Side-chain swaps in a minibinder against a Legionella PAS domain-containing protein

Target sequence: MATKISEMIVQEDIPAITINEEGIITQINERFQKVYGWEKQNLIGNPLFIIIPEEFHTAHDIGFSRFLKTEKPTLLGKPLALSIRHATGGTLPAEHTIYGEKNEGKWIFGALIKPMD

Starting binder, 81 residues: NYYEEGDDGNYRYFIDLKIYRGKDMDGNIVYWVTVLAFLEDKNGEEKALRRLEELSSEEDAKKVAEEFLKEAEEFLKKLLQ

This is the structural model for those sequences.
Amino acid sequence: MATKISEMIVQEDIPAITINEEGIITQINERFQKVYGWEKQNLIGNPLFIIIPEEFHTAHDIGFSRFLKTEKPTLLGKPLALSIRHATGGTLPAEHTIYGEKNEGKWIFGALIKPMD
Amino acid sequence: NYYEEGDDGNYRYFIDLKIYRGKDMDGNIVYWVTVLAFLEDKNGEEKALRRLEELSSEEDAKKVAEEFLKEAEEFLKKLLQ
Repeated sequence: MATKISEMIVQEDIPAITINEEGIITQINERFQKVYGWEKQNLIGNPLFIIIPEEFHTAHDIGFSRFLKTEKPTLLGKPLALSIRHATGGTLPAEHTIYGEKNEGKWIFGALIKPMD
Repeated sequence: NYYEEGDDGNYRYFIDLKIYRGKDMDGNIVYWVTVLAFLEDKNGEEKALRRLEELSSEEDAKKVAEEFLKEAEEFLKKLLQ
């Protein structure tokens, strides 16, 4: 079930983030900043891996590169029990639901990153 | 940035090398260099090499990128033999 990325980023119930096809962070909502401690000026324009715990960098990059090559949406829209790095450096469990939209030949991705207990 | 891929019937592989320019928490310009070398055989078994380094200058980032690419190429070369 696809969700519009513009709707993801304007809602404030669930932390949300967007990236472009080069892996650069383009937007975060206020909920993301409050829950994970990151401020917009420290994320927008930076690569996504700074919020990914180091032990997950390889798996993320494999999946991202493979999706861009094949455009096969095996994991898009499925909630995944993953982790996110807090701005202070700690690793937090979080449910990631990732969506993509292709506009004029270029991909934009958005993720809802819901904290897990 | 550099990207290479191949499929020889038994293996699918790629190299993805990127240089990022961004800012640290103090607003200073930083560079990151990443490389991912990935191989999947026909049984779905995967092997990967990933490197990441943070650097303060574009010149150093270019030097590290050349080193990472050589490492990625050697990694895949051994697996494809």

The site on the target ran from a largely hydrophobic patch (I24, P47, F49, I50) to a helical stretch mixing polar and nonpolar side chains (H57, T58, D61, I62, S65, R66, K69). The binder faced it with four strands, placing Y20, W32, T34 and L52 on the patch and E5, F14, L36, F38, E46 and R50 along the helix.

All structures and binding changes here were computed, not measured. Below, residues belong to the binder unless labelled as the target's.

1. E5→S + R21→L + E40→N + E46→K was predicted to bind far worse than the starting design. E5 and E46 had formed salt bridges with target K69 and R66, respectively. Removing both acids and adding a lysine plausibly spoiled the charge match, but the variant had no reliable binding arrangement to inspect.

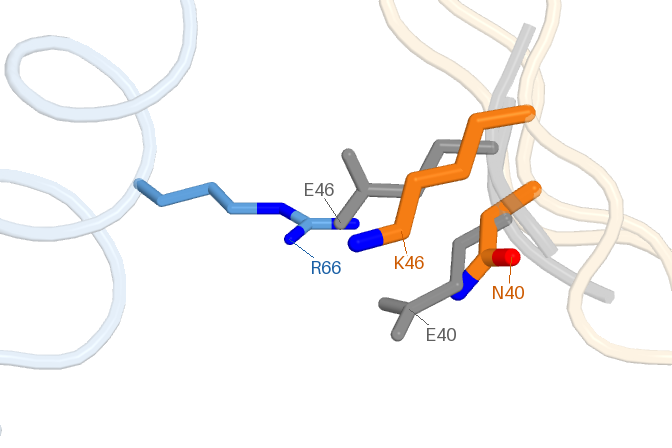
E46→K and E40→N near target R66, with old side chains in gray, new ones in orange and target residues in blue. These views use one predicted model apiece and draw its polar contacts as dashes; the discussion ignores those that don't recur across predictions.

2. K23→F + M25→Q + W32→Y + L36→R was predicted to destabilize the complex severely. W32 had covered target N46, P47, F49 and I50, while L36 lay against target D61 and I62. A smaller ring and a charge in the middle of the interface could each have hurt, though the new contacts could not be modelled with confidence.

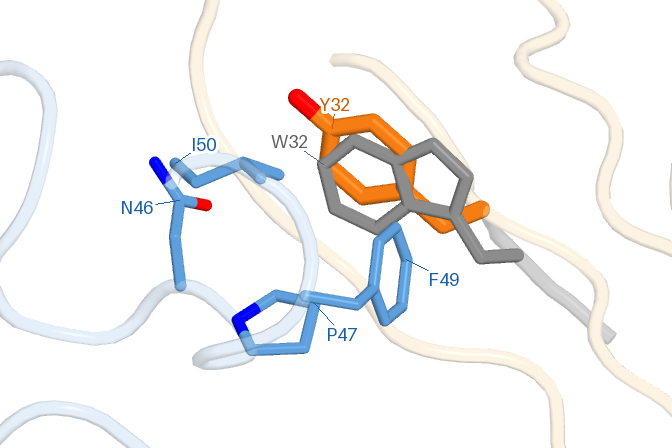
W32→Y beside target N46, P47, F49 and I50.

3. Y20→F + K23→Q + E40→Y + E46→D left predicted binding about the same, so the starting design remained the current lead. F20 still rested on target I24, P47 and F49, suggesting the hydroxyl was dispensable. Position 23 kept its backbone hydrogen bond to target N46. The shorter D46 lost the salt bridge to target R66 without an evident net cost.

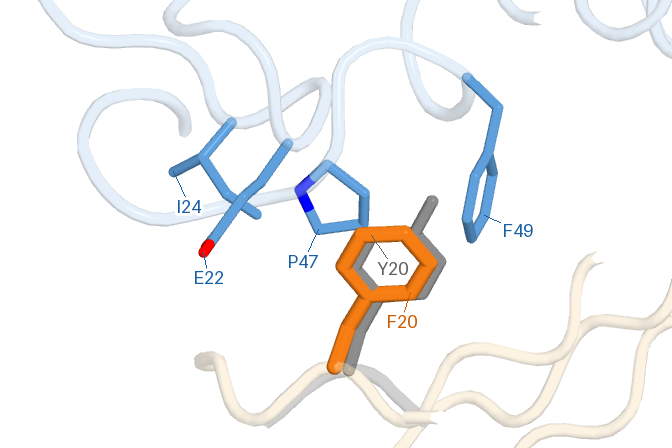
Y20→F with target E22, I24, P47 and F49.

4. With Y3→H + L36→A + A48→L + L52→Y, the design was predicted to bind much worse. Its placement on the target became uncertain. Alanine may have left a gap over target D61 and I62, and tyrosine may have been too bulky where L52 had met target F49.

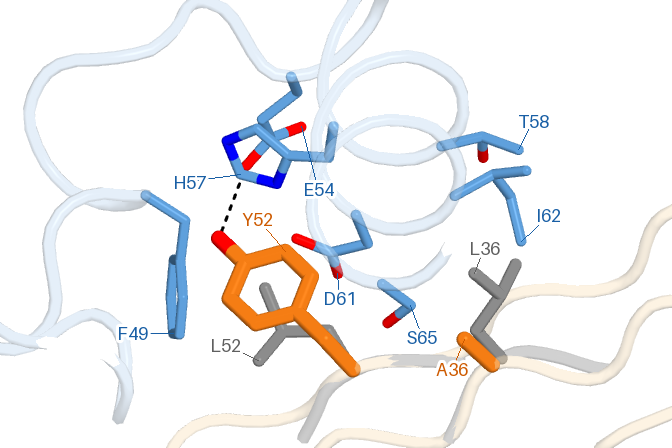
L52→Y and L36→A facing target F49, H57, D61 and I62.

5. Y2→L + D16→N + E46→Q + R50→Y was predicted to stabilize the complex, and this became the current lead. Y50 kept the arginine's packing against target H57, T58 and D61, while giving up its hydrogen bond and salt bridge. N16 hydrogen-bonded to target S65, which D16 had only grazed. Position 46 lost its salt bridge to target R66, but E40 formed one instead and F14 gained contact with that arginine. Neutral side chains are generally cheaper to bury than charged ones, which may have helped, although no swap was tested alone.

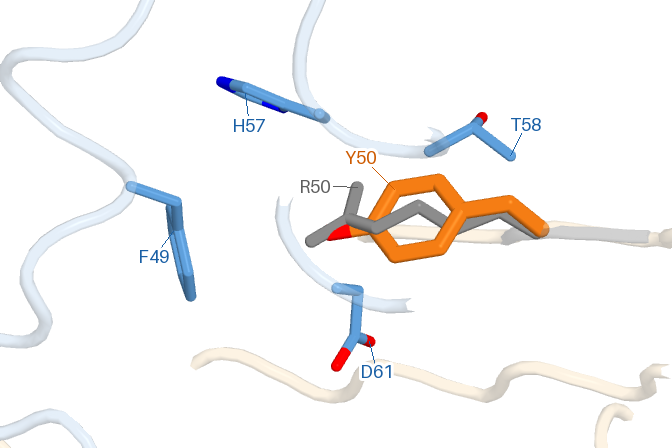
R50→Y among target F49, H57, T58 and D61.

6. Y3→Q + N16→L + L36→Y + E40→Y was predicted to bind far worse than the current lead. It removed the side chains that bonded to target S65 and R66, and put a large ring where leucine had fitted against target D61 and I62. Lost polar contacts and crowding were both possible causes, but no dependable structure emerged.

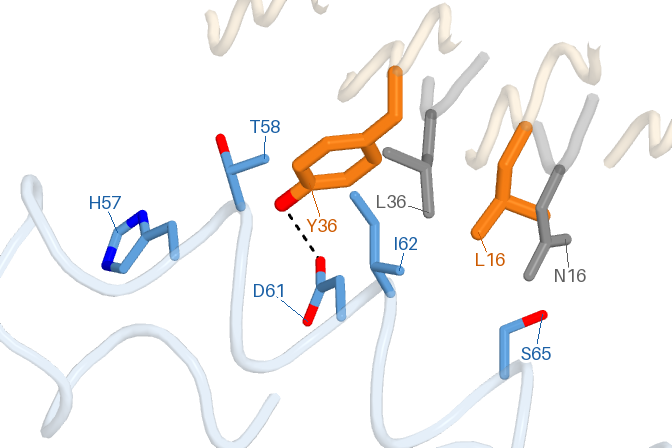
L36→Y and N16→L along target D61, I62 and S65.

7. For F14→Y + T34→I + L36→F + F38→W, the prediction was a strongly destabilized complex. I34 lost the threonine's contact with target F49, and F36 lay on target H57, T58 and D61, away from target I62. New hydrogen bonds appeared, including one from Y14 to target D61, yet N16 let go of target S65 and Y50 came off target T58 and D61. The bulkier set seemed to have shifted how the sheet sat on the helix.

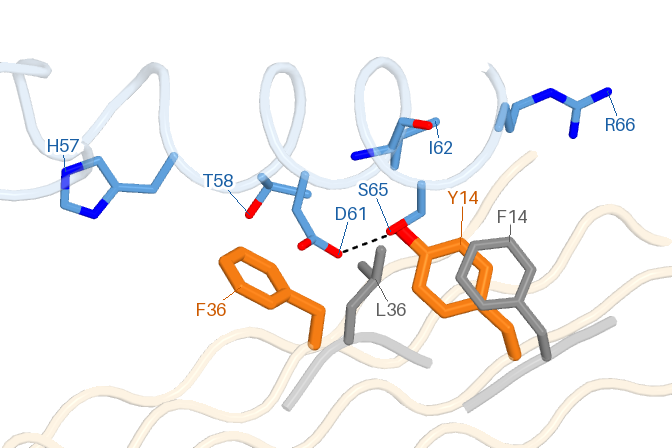
L36→F and F14→Y with target H57, T58, D61, I62, S65 and R66.

8. F14→T + Y20→R + W32→H + E40→D was predicted to bind much worse. T14 only brushed target S65, and H32 no longer reached target N46 or I50. R20 gained a hydrogen bond to the backbone of target E22 but lost target F49, as did T34. Since D40 kept the salt bridge to target R66, reduced aromatic packing was the likelier cause.

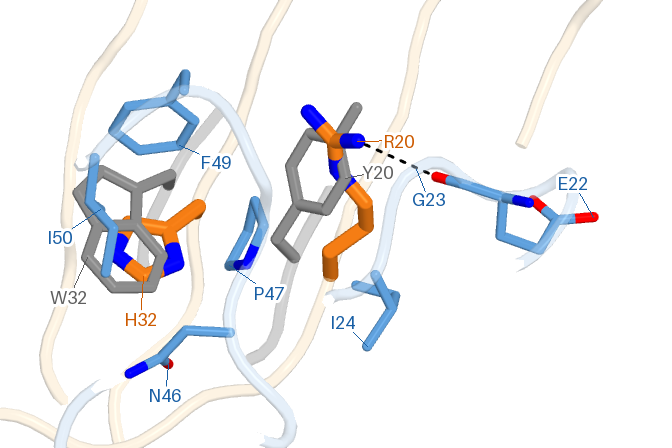
Y20→R and W32→H around target E22, I24, P47, F49 and I50.

9. R12→Y + I15→T + K47→Y + E53→L was predicted to bind better and was carried forward as the current lead. R12 had held a positive charge close to target R66, whereas Y12 lightly touched target R66 and K69. Relief of that repulsion was a reasonable explanation. The other swaps made no lasting target contact, though indirect contributions could not be excluded.

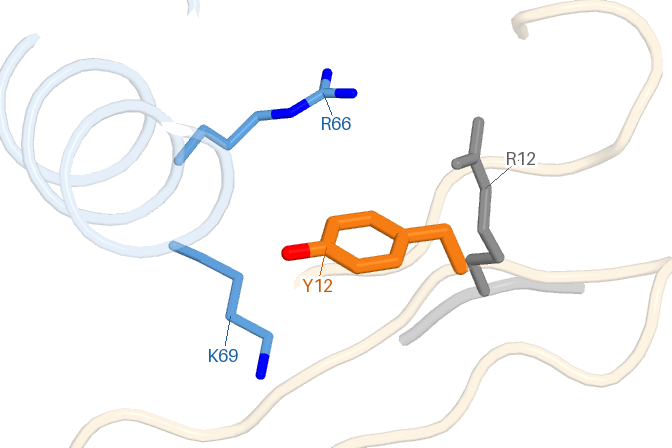
R12→Y next to target R66 and K69.

10. E5→W + R21→M + L36→T + Q46→R was predicted to destabilize the complex. W5 still lay against target K69 but could not form a salt bridge, and R46 brought a like charge near target R66. T36 exchanged leucine's packing for a hydrogen bond to target D61, which apparently did not cover the losses.

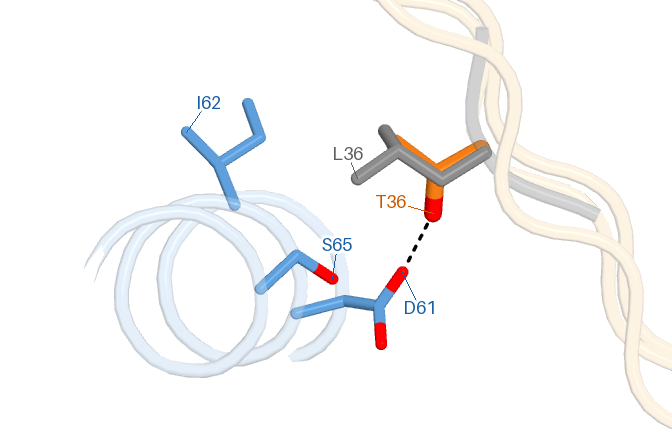
L36→T beside target D61, I62 and S65.

11. The G22→S + D24→T + Q46→R + L52→K variant was predicted to bind far worse. S22 gained a hydrogen bond to target N46, and K52 a salt bridge to target E54. However, W32 lost target P47 and I50, T34 lost target F49, and R46 again faced target R66. The added polar bonds probably could not offset the looser packing and repulsion.

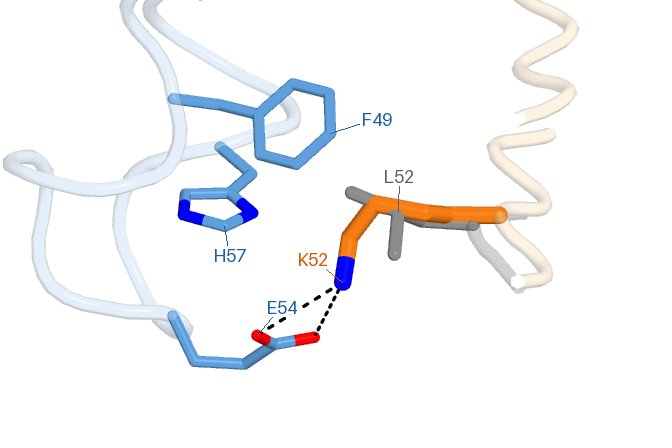
L52→K with target F49, E54 and H57.

12. E5→L + K23→L + W32→Q + L52→F was predicted to destabilize the complex greatly. No trustworthy binding geometry was found. The swaps removed both the acid paired with target K69 and the broad ring over the hydrophobic patch, so either loss might have contributed.

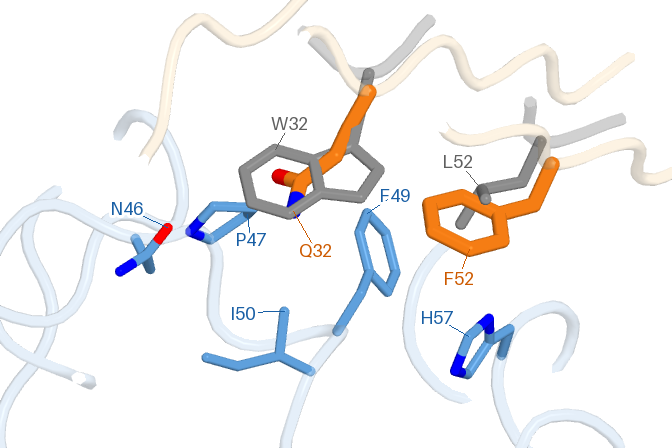
W32→Q and L52→F near target N46, P47, F49, I50 and H57.

13. Worse binding was predicted for L2→A + N16→D + L53→E + S56→K. D16 kept the hydrogen bond to target S65, and the other positions had no persistent target contact before or after. The contacts therefore did not explain the result.

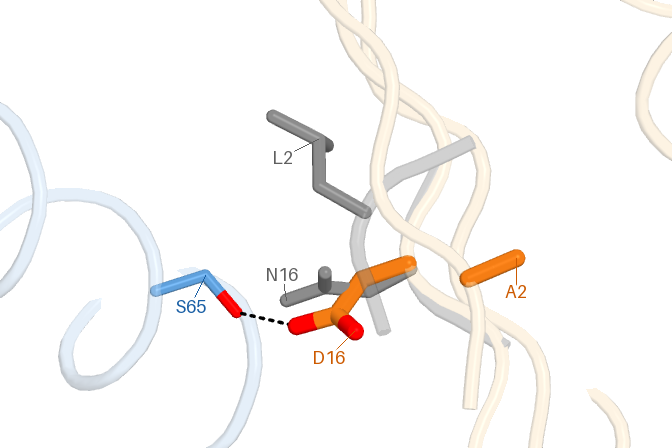
N16→D and L2→A, shown with target S65.

14. K18→F + M25→E + Q46→E + L52→D was predicted to bind much worse. D52 hydrogen-bonded to target H57 but gave up leucine's packing on target F49, and E25 only skimmed target N42, where methionine had rested. E46 restored its salt bridge to target R66, seemingly too little to make up for the lost packing.

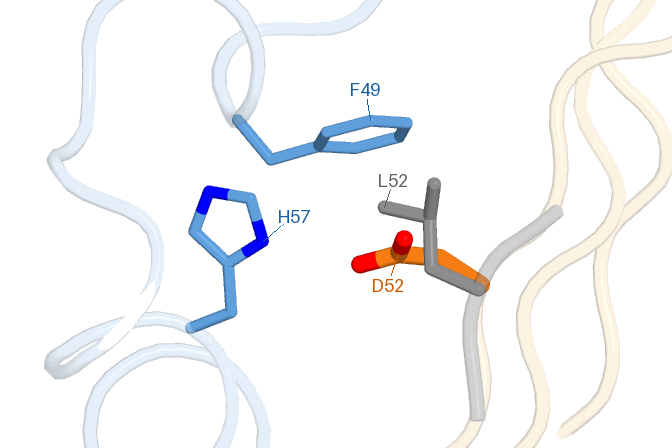
L52→D alongside target F49 and H57.

15. With Y12→F + F14→V + T34→Q + F38→L, the complex was predicted to be far less stable. V14 lost the ring's contacts with target S65 and R66, L38 kept only target I62, and Q34 scarcely reached target F49. The smaller side chains at 14 and 38 probably left the helix poorly covered.

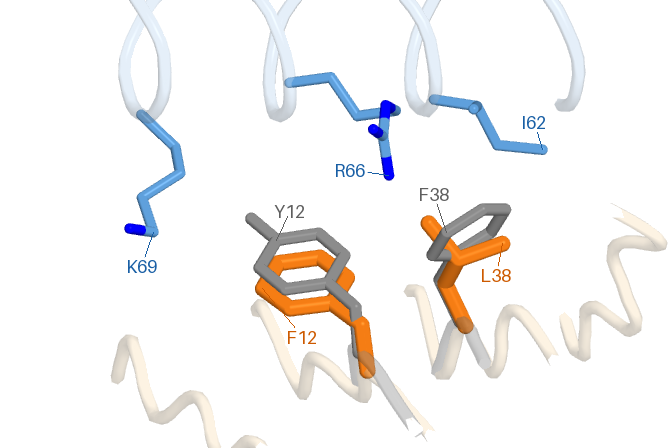
F38→L and Y12→F by target I62, R66 and K69.

16. F14→W + Y20→F + M25→E + A48→W was predicted to bind worse. W14 extended to target K69, W48 settled against target T58 and I62, and F20 kept the tyrosine's partners. Only E25 clearly lost packing, at target N42. That loss or the extra bulk may have mattered, but the contacts gave no clear answer.

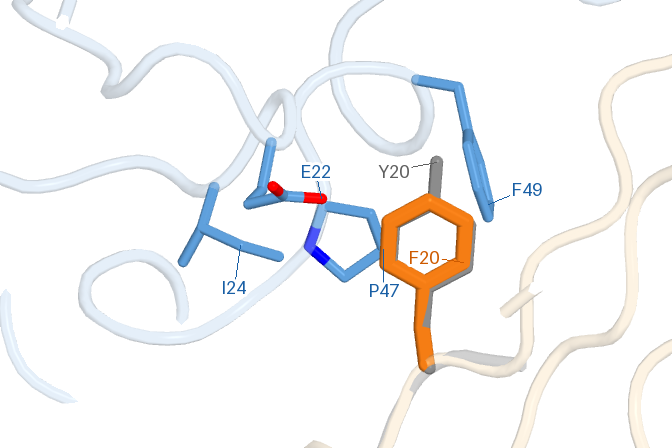
Y20→F among target E22, I24, P47 and F49.

The best design came from trial 9 and was predicted to bind far better than the start. It carried Y2→L + D16→N + E46→Q + R50→Y from trial 5, together with R12→Y + I15→T + K47→Y + E53→L.

Final binder: NLYEEGDDGNYYYFTNLKIYRGKDMDGNIVYWVTVLAFLEDKNGEQYALYRLLELSSEEDAKKVAEEFLKEAEEFLKKLLQ

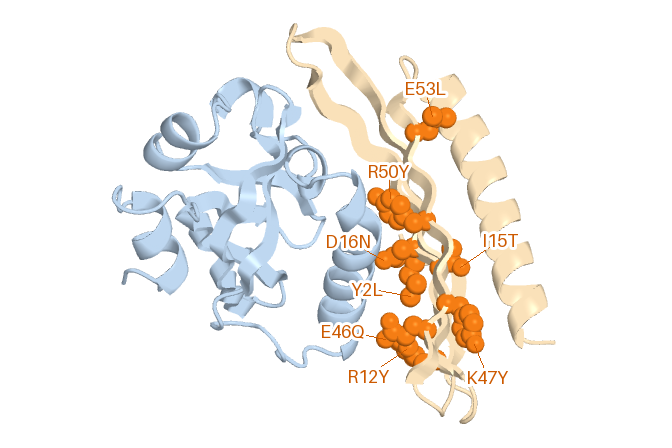
The whole final complex, with the target in pale blue, the binder in pale orange and side chains that differ from the start as orange spheres.

Because swaps always came in groups, the preferences at single positions are inferences. Over the patch around target F49, the predictions favored broad, mostly nonpolar cover: W32, an aromatic ring at 20, a compact T34 and L52, with M25 nearby on target N42. Along the target helix, they favored a medium-sized leucine at 36 among the aromatic F14, F38 and Y50, plus N16 hydrogen-bonding to target S65. Near target R66 and K69, they favored acids at 40 and 5 and neutral residues at 12 and 46.

The predictions argued against positive charges near target R66, smaller side chains at 14, 32 or 38, charged residues at 52, and extra bulk around 36. New hydrogen bonds or salt bridges did not rescue predicted binding in designs that gave up packing on target F49 or I62.